Fitting a nanobody to an SCP2 sterol-binding domain

This site posed a problem of mixed chemistry. Hydrophobic side chains on helices lay beside a β-strand with backbone groups available for hydrogen bonding, and charged residues bordered both. A binder had to cover the oily surface without stranding polar groups away from water. The target was an SCP2 sterol-binding domain-containing protein from an Anaerolineae bacterium, and the binder was a nanobody. All structures and binding outcomes here were predictions drawn from modelled interfaces, not measurements.

Target sequence: MAVFATSDDFYAVMQVIFDRLIADPGATKDFQSRKMIVRIKGTDPDVEIWLNGKTNPIQASIGPQPGRADLDLLLAVDLLHRILTDQESLRAAFMDGRLKVSGNVFRAMQLADLFRKIEAIYPDVMREQGYAV

Starting nanobody: QVQLQESGGGLVQAGDSLRLSCAASGRTFSSYNYGWFRQAPGKEREFVAASFRGNTEADSVKGRFTISRNNAKNTVYLQMNSLKPEDTAVYYCVAARLRLDRETGFYTPNFYWGQGTQVTVSS

Backbone model:
Amino acid sequence: MAVFATSDDFYAVMQVIFDRLIADPGATKDFQSRKMIVRIKGTDPDVEIWLNGKTNPIQASIGPQPGRADLDLLLAVDLLHRILTDQESLRAAFMDGRLKVSGNVFRAMQLADLFRKIEAIYPDVMREQGYAV
Amino acid sequence: QVQLQESGGGLVQAGDSLRLSCAASGRTFSSYNYGWFRQAPGKEREFVAASFRGNTEADSVKGRFTISRNNAKNTVYLQMNSLKPEDTAVYYCVAARLRLDRETGFYTPNFYWGQGTQVTVSS
């Protein structure tokens, strides 16, 4: 069974996460220093998130946006959930092709800090939204 | 598959310069994109520099380190200037081959790593 039944269910969680990350001094400092725009595309359900590290503060957007990202990621939403709950390794998913990339693939390895910041709050936000994690 | 051999590491003093070399063999050099990573004791491997549609450097080394290549020699370089003790690490050359997934327009990279070369910067 998919963790999120709809894209709106996923977006509700991610909006809370992004609001907290942007409001937390220092949580996004490393990502902001990378000066890149990242698009994360998820499947099952189909979702799209944009993270713009070229602004101060950083900007997070939900849903399709015009323009080009510096780095695009494609993965199943359930895989993202397993990574963010420390059930899967981000690196392992990358090496075995379950995480697909477009753009400068070497810069994908610079996202580890951002993912760790999200991991730190994701289980709590999920519980607050009524999920068993 | 590509095989990578790093060389040029050693012990230097803070403020010194050092050039690392990465010799690529086994497959066509131009088929791959190249980068450098490093790993200090007790830390995760971290990005240093890459040549992928232009040069990109990590912020911690920007202005001090430069990636370059010599296609005739099938060699990638990392020029390291103004070295600091915090640059002490094993430095790895990495090659990426990118395969397009035509259904999604995304690609799956395969990464090939060298064995590493030690750089130690004393104060």

Numbering runs sequentially along each chain and follows no antibody scheme. Both chains had a phenylalanine at position 106. The target's Phe106 was surrounded by the binder's Asn33, Phe37, Phe47, Ala50, Val94, Ala96 and Phe111. The binder's Phe106, in CDR3, lay across the target's strands, while its neighbour Tyr107 made a backbone-to-backbone hydrogen bond with target Val101. Each candidate was made by mutating the current lead, the best design up to that point, and was compared with it.

Candidate 1. The predicted binding outcome for T108E, set against the starting design, was a loss. Binder Thr108 in CDR3 had only grazed target Gly97 and Lys100. Glutamate might have paired with that lysine, but the model could no longer place the binder with confidence. A longer, charged side chain may have been hard to accommodate here.

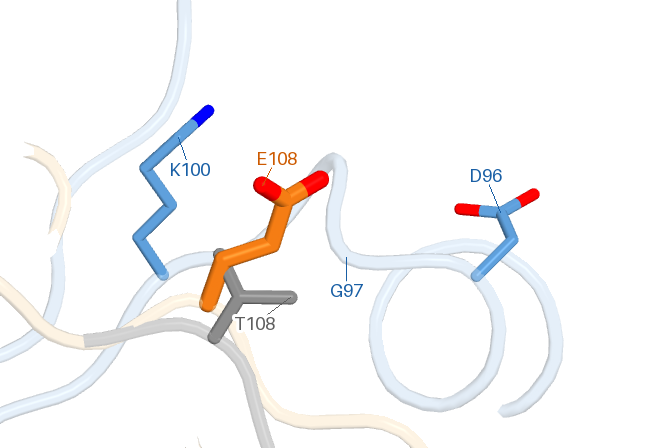
T108E near target Asp96, Gly97 and Lys100, with the old side chain in gray, the new one in orange and target residues in blue. Only one of the repeated predictions is pictured each time, with dashes for its possible hydrogen bonds; the text counts only contacts that most of the models share.

Candidate 2. Given A50I+T104H, the model expected diminished binding. Binder Ala50 in CDR2 had rested against target Phe106, and Thr104 in CDR3 against target Leu74. Both replacements added bulk at an existing contact, and no reliable complex emerged. Crowding was plausible, but neither mutation could be singled out.

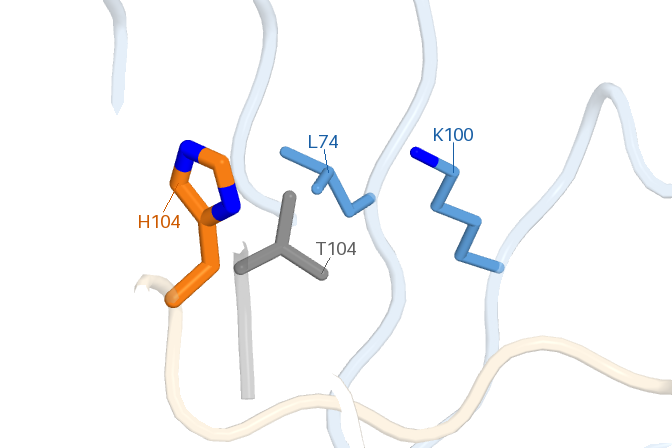
T104H beside target Leu74 and Lys100.

Candidate 3. Relative to the current lead, D59H+T108L made the predicted interaction weaker. Binder Asp59 in CDR2 had been just within reach of target Arg34, and Thr108 had skimmed target Gly97 and Lys100. The pair removed a negative charge near an arginine and enlarged position 108. Either could have mattered, and the variant's placement was too uncertain to tell.

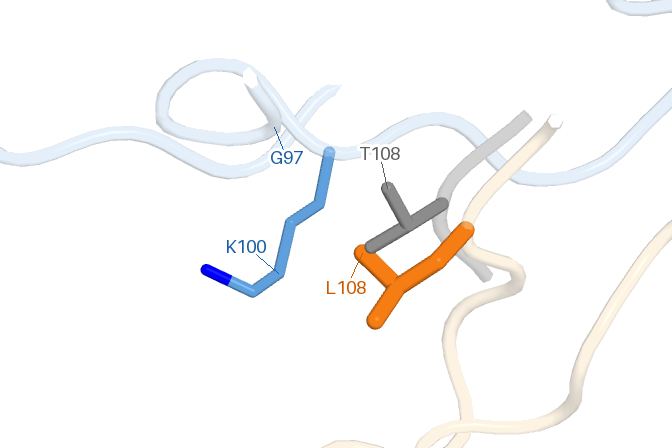
T108L near target Gly97 and Lys100.

Candidate 4. Once F52D was introduced, the modelled interaction persisted essentially unaltered. Binder Phe52 in CDR2 had lain against the target loop at Gly103 and Asn104, whereas aspartate only brushed target Asn104 and Phe106. The ring apparently contributed little against this polar loop. With no gain, the starting design remained the lead.

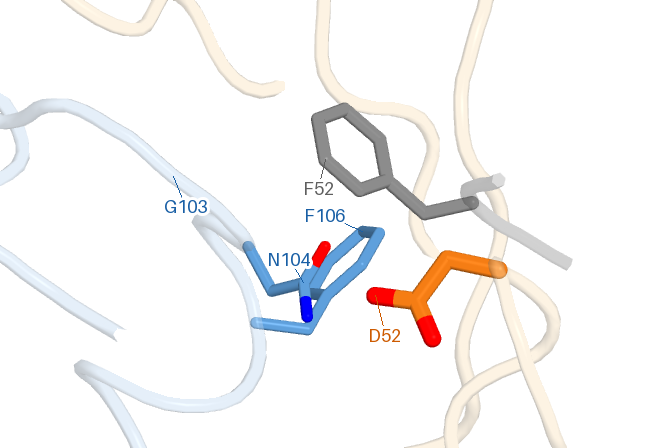
F52D with target Gly103, Asn104 and Phe106.

Candidate 5. The bottom line on Y34T was poorer predicted binding. Binder Tyr34 in CDR1 had made only marginal contact with target Phe106, yet with threonine the model found no dependable binding arrangement. So faint a contact did not explain the result. The tyrosine may instead have supported the nanobody's own structure.

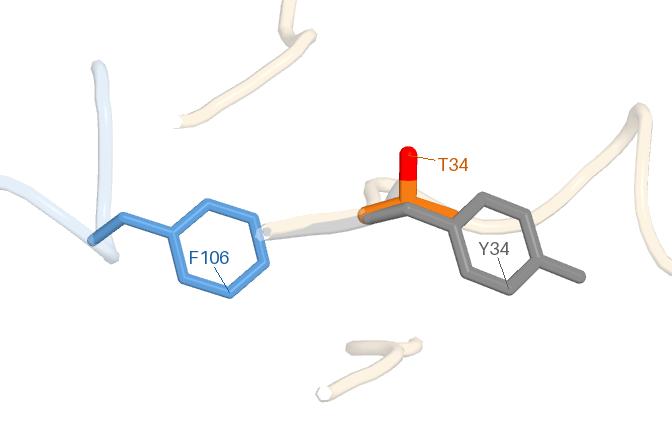
Y34T near target Phe106, with the variant laid onto the earlier design's pose.

Candidate 6. The L98R variant seemed, in the model, to bind less strongly than the current lead. Binder Leu98 in CDR3 had made a hydrophobic contact with target Val105, and with arginine the docking became uncertain. A long, charged side chain was probably a poor partner for valine, which offered nothing to replace its lost water.

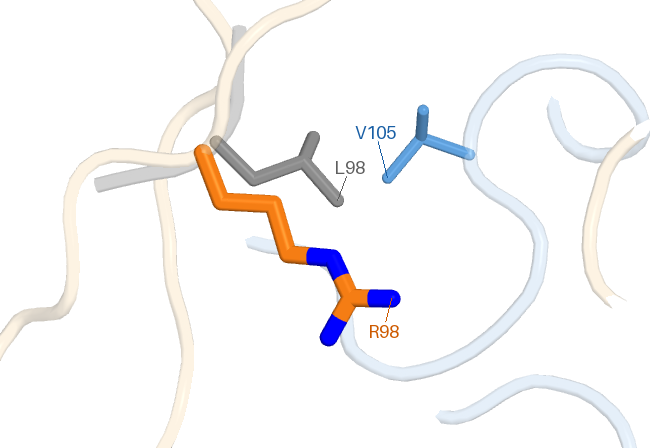
L98R beside target Val105.

Candidate 7. For G35K+F106Y, the computed outcome against the current lead was a loss. Binder Gly35 in CDR1 had sat at the fringe of target Phe106. The binder's own Phe106 had spanned target Lys41, Asp72, Leu73, Leu74, Lys100, Val101 and Ser102. The variant had no trustworthy pose. Putting lysine where there had been no side chain looked more disruptive than adding a hydroxyl, but the effects were not separated.

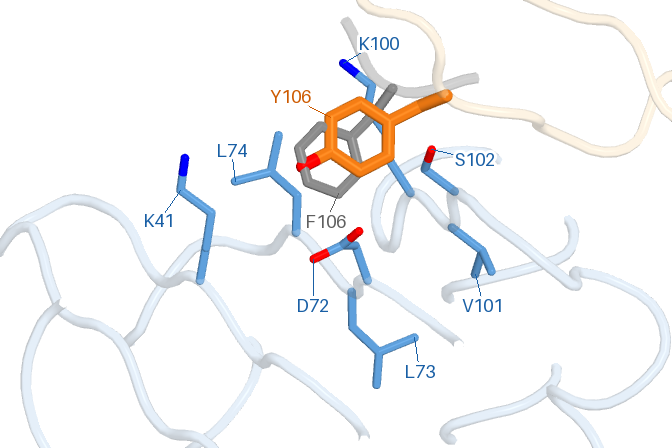
F106Y against target Lys41, Asp72, Leu73, Leu74, Lys100, Val101 and Ser102.

Candidate 8. With N33S+P109A, the model expected improved binding. In CDR1, Ser33 kept the contact that Asn33 had made with target Phe106. In CDR3, Pro109 had leaned on target Val105, whereas Ala109 met target Phe94. Elsewhere, binder Glu46 gained a salt bridge with target Arg34, and binder Arg99 a hydrogen bond to the backbone of target Met95. A smaller side chain and a freer backbone may have let the binder settle differently, though the credit belonged to the pair. Both mutations were carried forward.

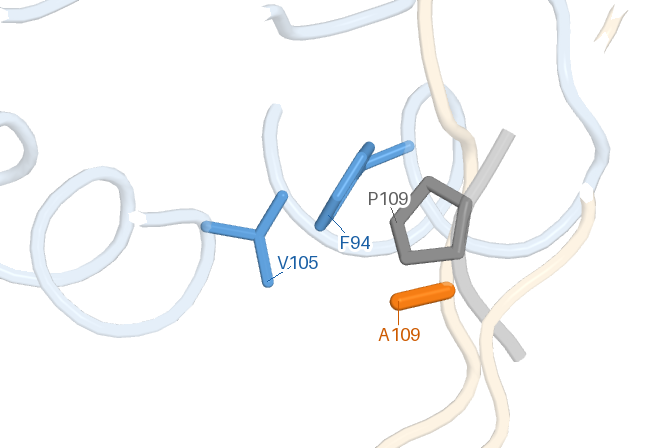
P109A with target Phe94 and Val105.

Candidate 9. Compared with the new lead, T108S made the computed interaction stronger. Binder Thr108 had been resting on target Gly97, while serine lay against target Phe94. Framework Phe47 of the binder also gained a backbone hydrogen bond to target Gln110. Dropping a methyl group while keeping the hydroxyl probably allowed a closer fit, consistent with the predicted loss for the larger glutamate. Ser108 joined the lead.

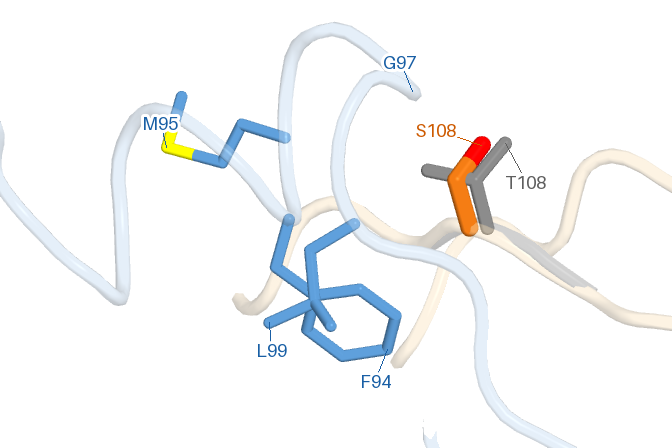
T108S among target Phe94, Met95, Gly97 and Leu99.

Candidate 10. Once L98V was introduced, the predicted interaction strengthened. Valine made less contact with target Val105 than leucine had, but the binder's Phe52, Tyr107 and Phe111 now closed against that residue. The shorter side chain seemingly made room for these aromatic neighbours while keeping the patch nonpolar, which arginine could not have done. Val98 was kept.

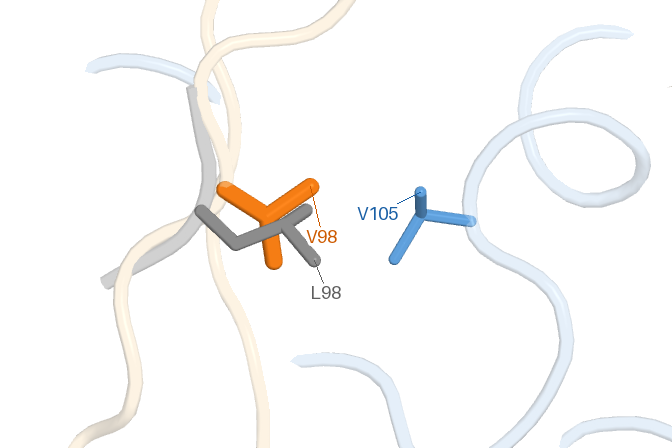
L98V beside target Val105.

Candidate 11. For T56S, the bottom line was that predicted binding was unaffected. Binder Thr56 in CDR2 had scarcely reached target Asn104, and serine formed a hydrogen bond with it. Such a bond may simply have replaced bonds to water, with little net benefit. The lead kept its threonine.

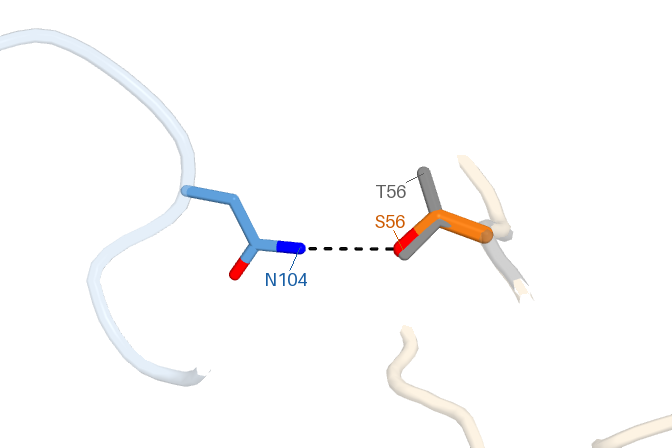
T56S beside target Asn104.

Candidate 12. The T104I+F106Y variant appeared, by prediction, to bind less strongly than the current lead. Binder Thr104 had sat against target Leu74, but isoleucine only glanced off target Leu74 and Lys100. Binder Tyr106 covered the same target residues as the phenylalanine had: Asp72, Leu74, Lys100, Val101 and Ser102. Looser packing at 104 or a poorly satisfied hydroxyl at 106 could have been responsible. Neither was tested alone.

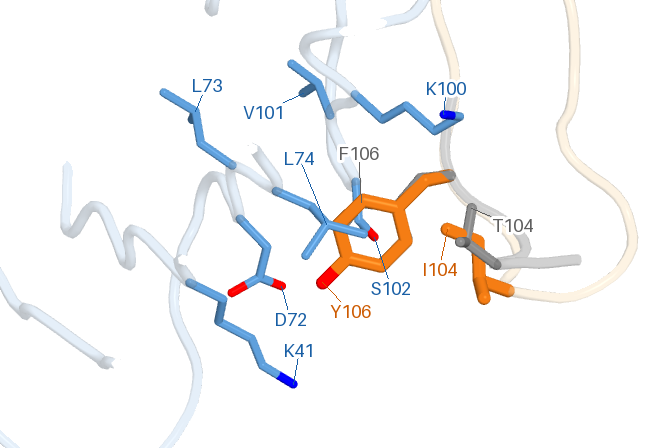
T104I+F106Y with target Lys41, Asp72, Leu73, Leu74, Lys100, Val101 and Ser102.

Candidate 13. The modelled outcome for S108L, with the current lead as the reference, was a large loss. Binder Ser108 had contacted target Phe94, whereas leucine lay against target Gly97 and Lys100. Binder Arg99 lost its hydrogen bond to the backbone of target Met95. New contacts, from binder Asp59 to target Lys35 and from binder Phe106 to target Leu73, did not compensate. Leucine's bulk probably displaced the loop, in keeping with the other results at 108.

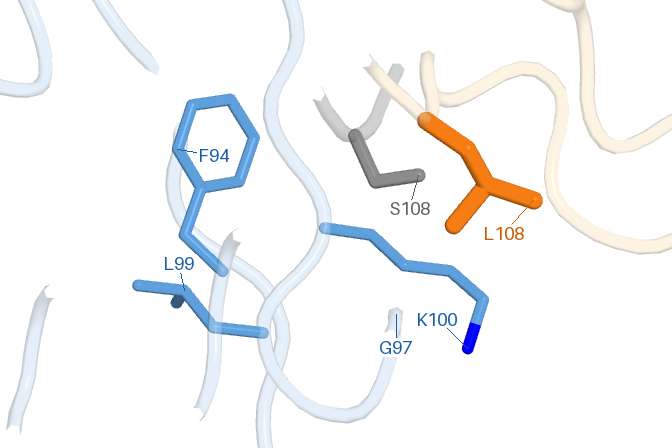
S108L among target Phe94, Gly97, Leu99 and Lys100.

Candidate 14. Given S33L+Y34M, the model expected greatly diminished binding. Binder Ser33 had pressed against target Phe106, with Tyr34 at the edge of that contact, and the variant could not be positioned reliably. Leucine may have crowded the target's ring, but Tyr34 had already proved sensitive to replacement, so the cause remained open.

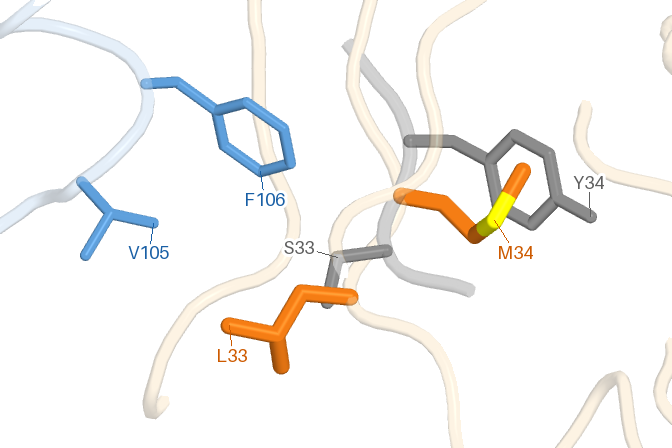
S33L+Y34M near target Val105 and Phe106.

Candidate 15. Relative to the current lead, S33K+Y34K made the predicted interaction far weaker. Binder Lys33 still lay against target Phe106 and Lys34 still grazed it, so the contacts did not account for the drop. Possible costs included burying positive charge near a hydrophobic patch and, again, losing Tyr34.

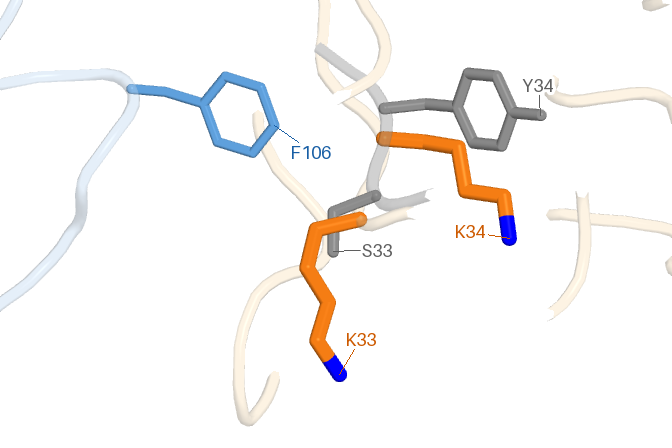
S33K+Y34K near target Phe106.

Candidate 16. After Y32L was introduced, the computed interaction stayed about the same. Neither tyrosine nor leucine at this CDR1 position made a lasting contact with the target, which probably explained the tolerance. The lead was unchanged.

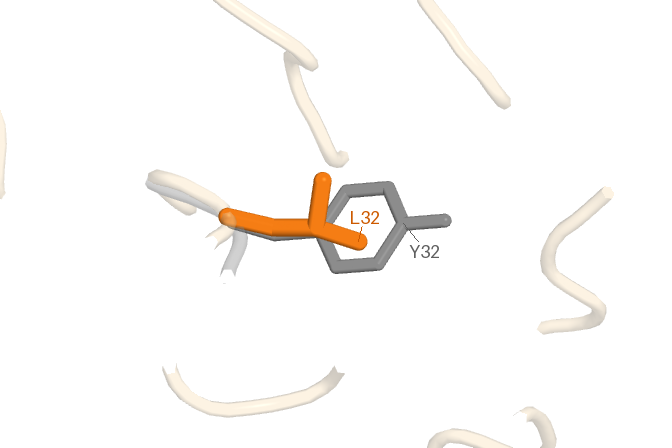
Y32L, with no target residue close enough to be drawn.

Candidate 17. The bottom line on S33D+T56S was no real change in predicted binding. Binder Asp33 contacted target Phe106 as serine had, and Ser56 again hydrogen-bonded to target Asn104. Because T56S alone had been neutral, aspartate seemed tolerated too, suggesting that a short side chain at 33 could carry a charge. Neither mutation was adopted.

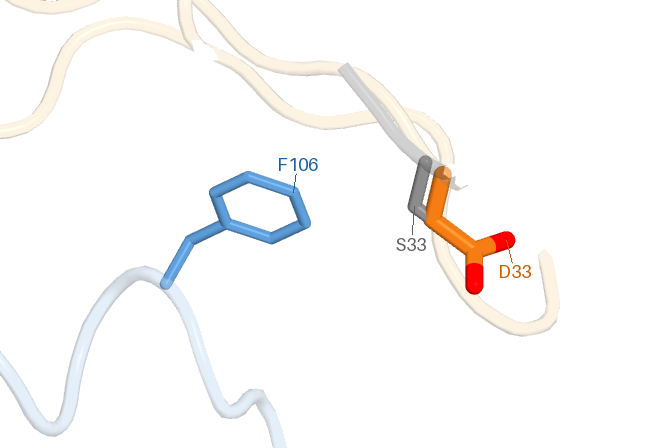
S33D beside target Phe106.

Candidate 18. In the model, the R53K variant seemed to bind about as strongly as the current lead. This CDR2 swap preserved a positive charge, and neither side chain engaged the target consistently. Arg53 stayed.

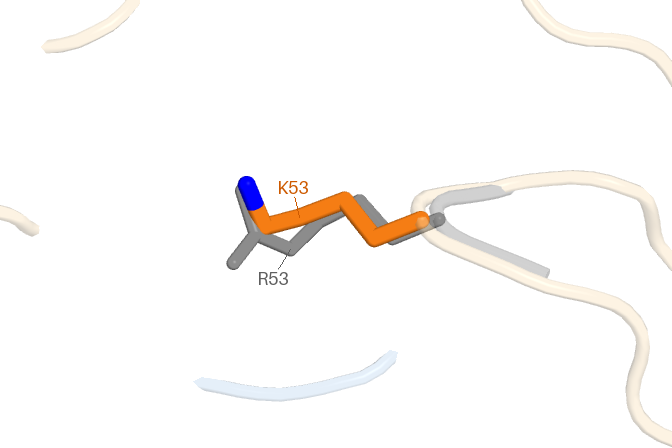
R53K, with no target residue near enough to be drawn.

The best design overall was candidate 10, carrying N33S+L98V+T108S+P109A. It was predicted to bind far better than the starting nanobody, with a confidently modelled interface.

Final nanobody: QVQLQESGGGLVQAGDSLRLSCAASGRTFSSYSYGWFRQAPGKEREFVAASFRGNTEADSVKGRFTISRNNAKNTVYLQMNSLKPEDTAVYYCVAARVRLDRETGFYSANFYWGQGTQVTVSS

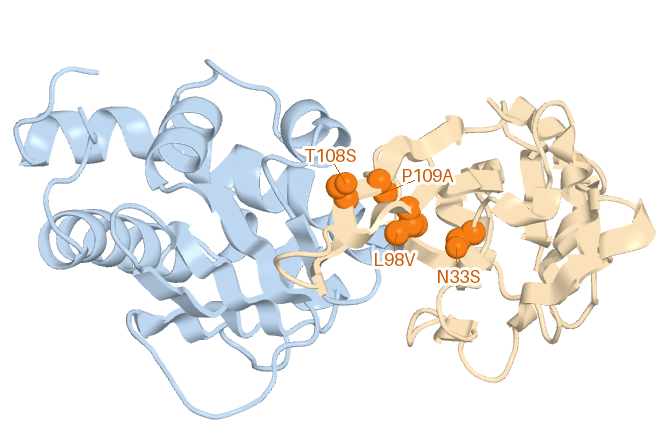
The whole final complex, with the target in pale blue, the binder in pale orange and the side chains that differ from the start as orange spheres.

The predictions favored a binder that enclosed the target's Phe106 and covered its Phe94, Val105 and Met109. The binder's aromatic Phe37, Phe47 and Phe111 lined this interface, together with small residues at 33, 50 and 96 and the nonpolar Val94. On the strand side, the favored design kept binder Thr104 against target Leu74, binder Phe106 across the strands, and the backbone bond from Tyr107 to target Val101. Polar support came from binder Glu46 to target Arg34, binder Arg99 to the backbone of target Met95, and binder Phe47 to target Gln110. Binder Glu44, initially paired with target Arg116, ended near the like-charged target Asp30, an untested liability.

Above all, the predictions favored compact side chains: serine at binder position 108, valine at 98, and serine at 33 together with alanine at 109. They disfavored larger residues at 108, arginine at 98 and replacement of Tyr34. Added bulk at 33, 35, 50 or 104 and tyrosine at 106 also fared poorly, though only in combinations. The mutations tried at 32, 52, 53 and 56 made little difference, even when one added a hydrogen bond. In these models, the gains came from smaller side chains that appeared to let the surrounding residues fit more closely.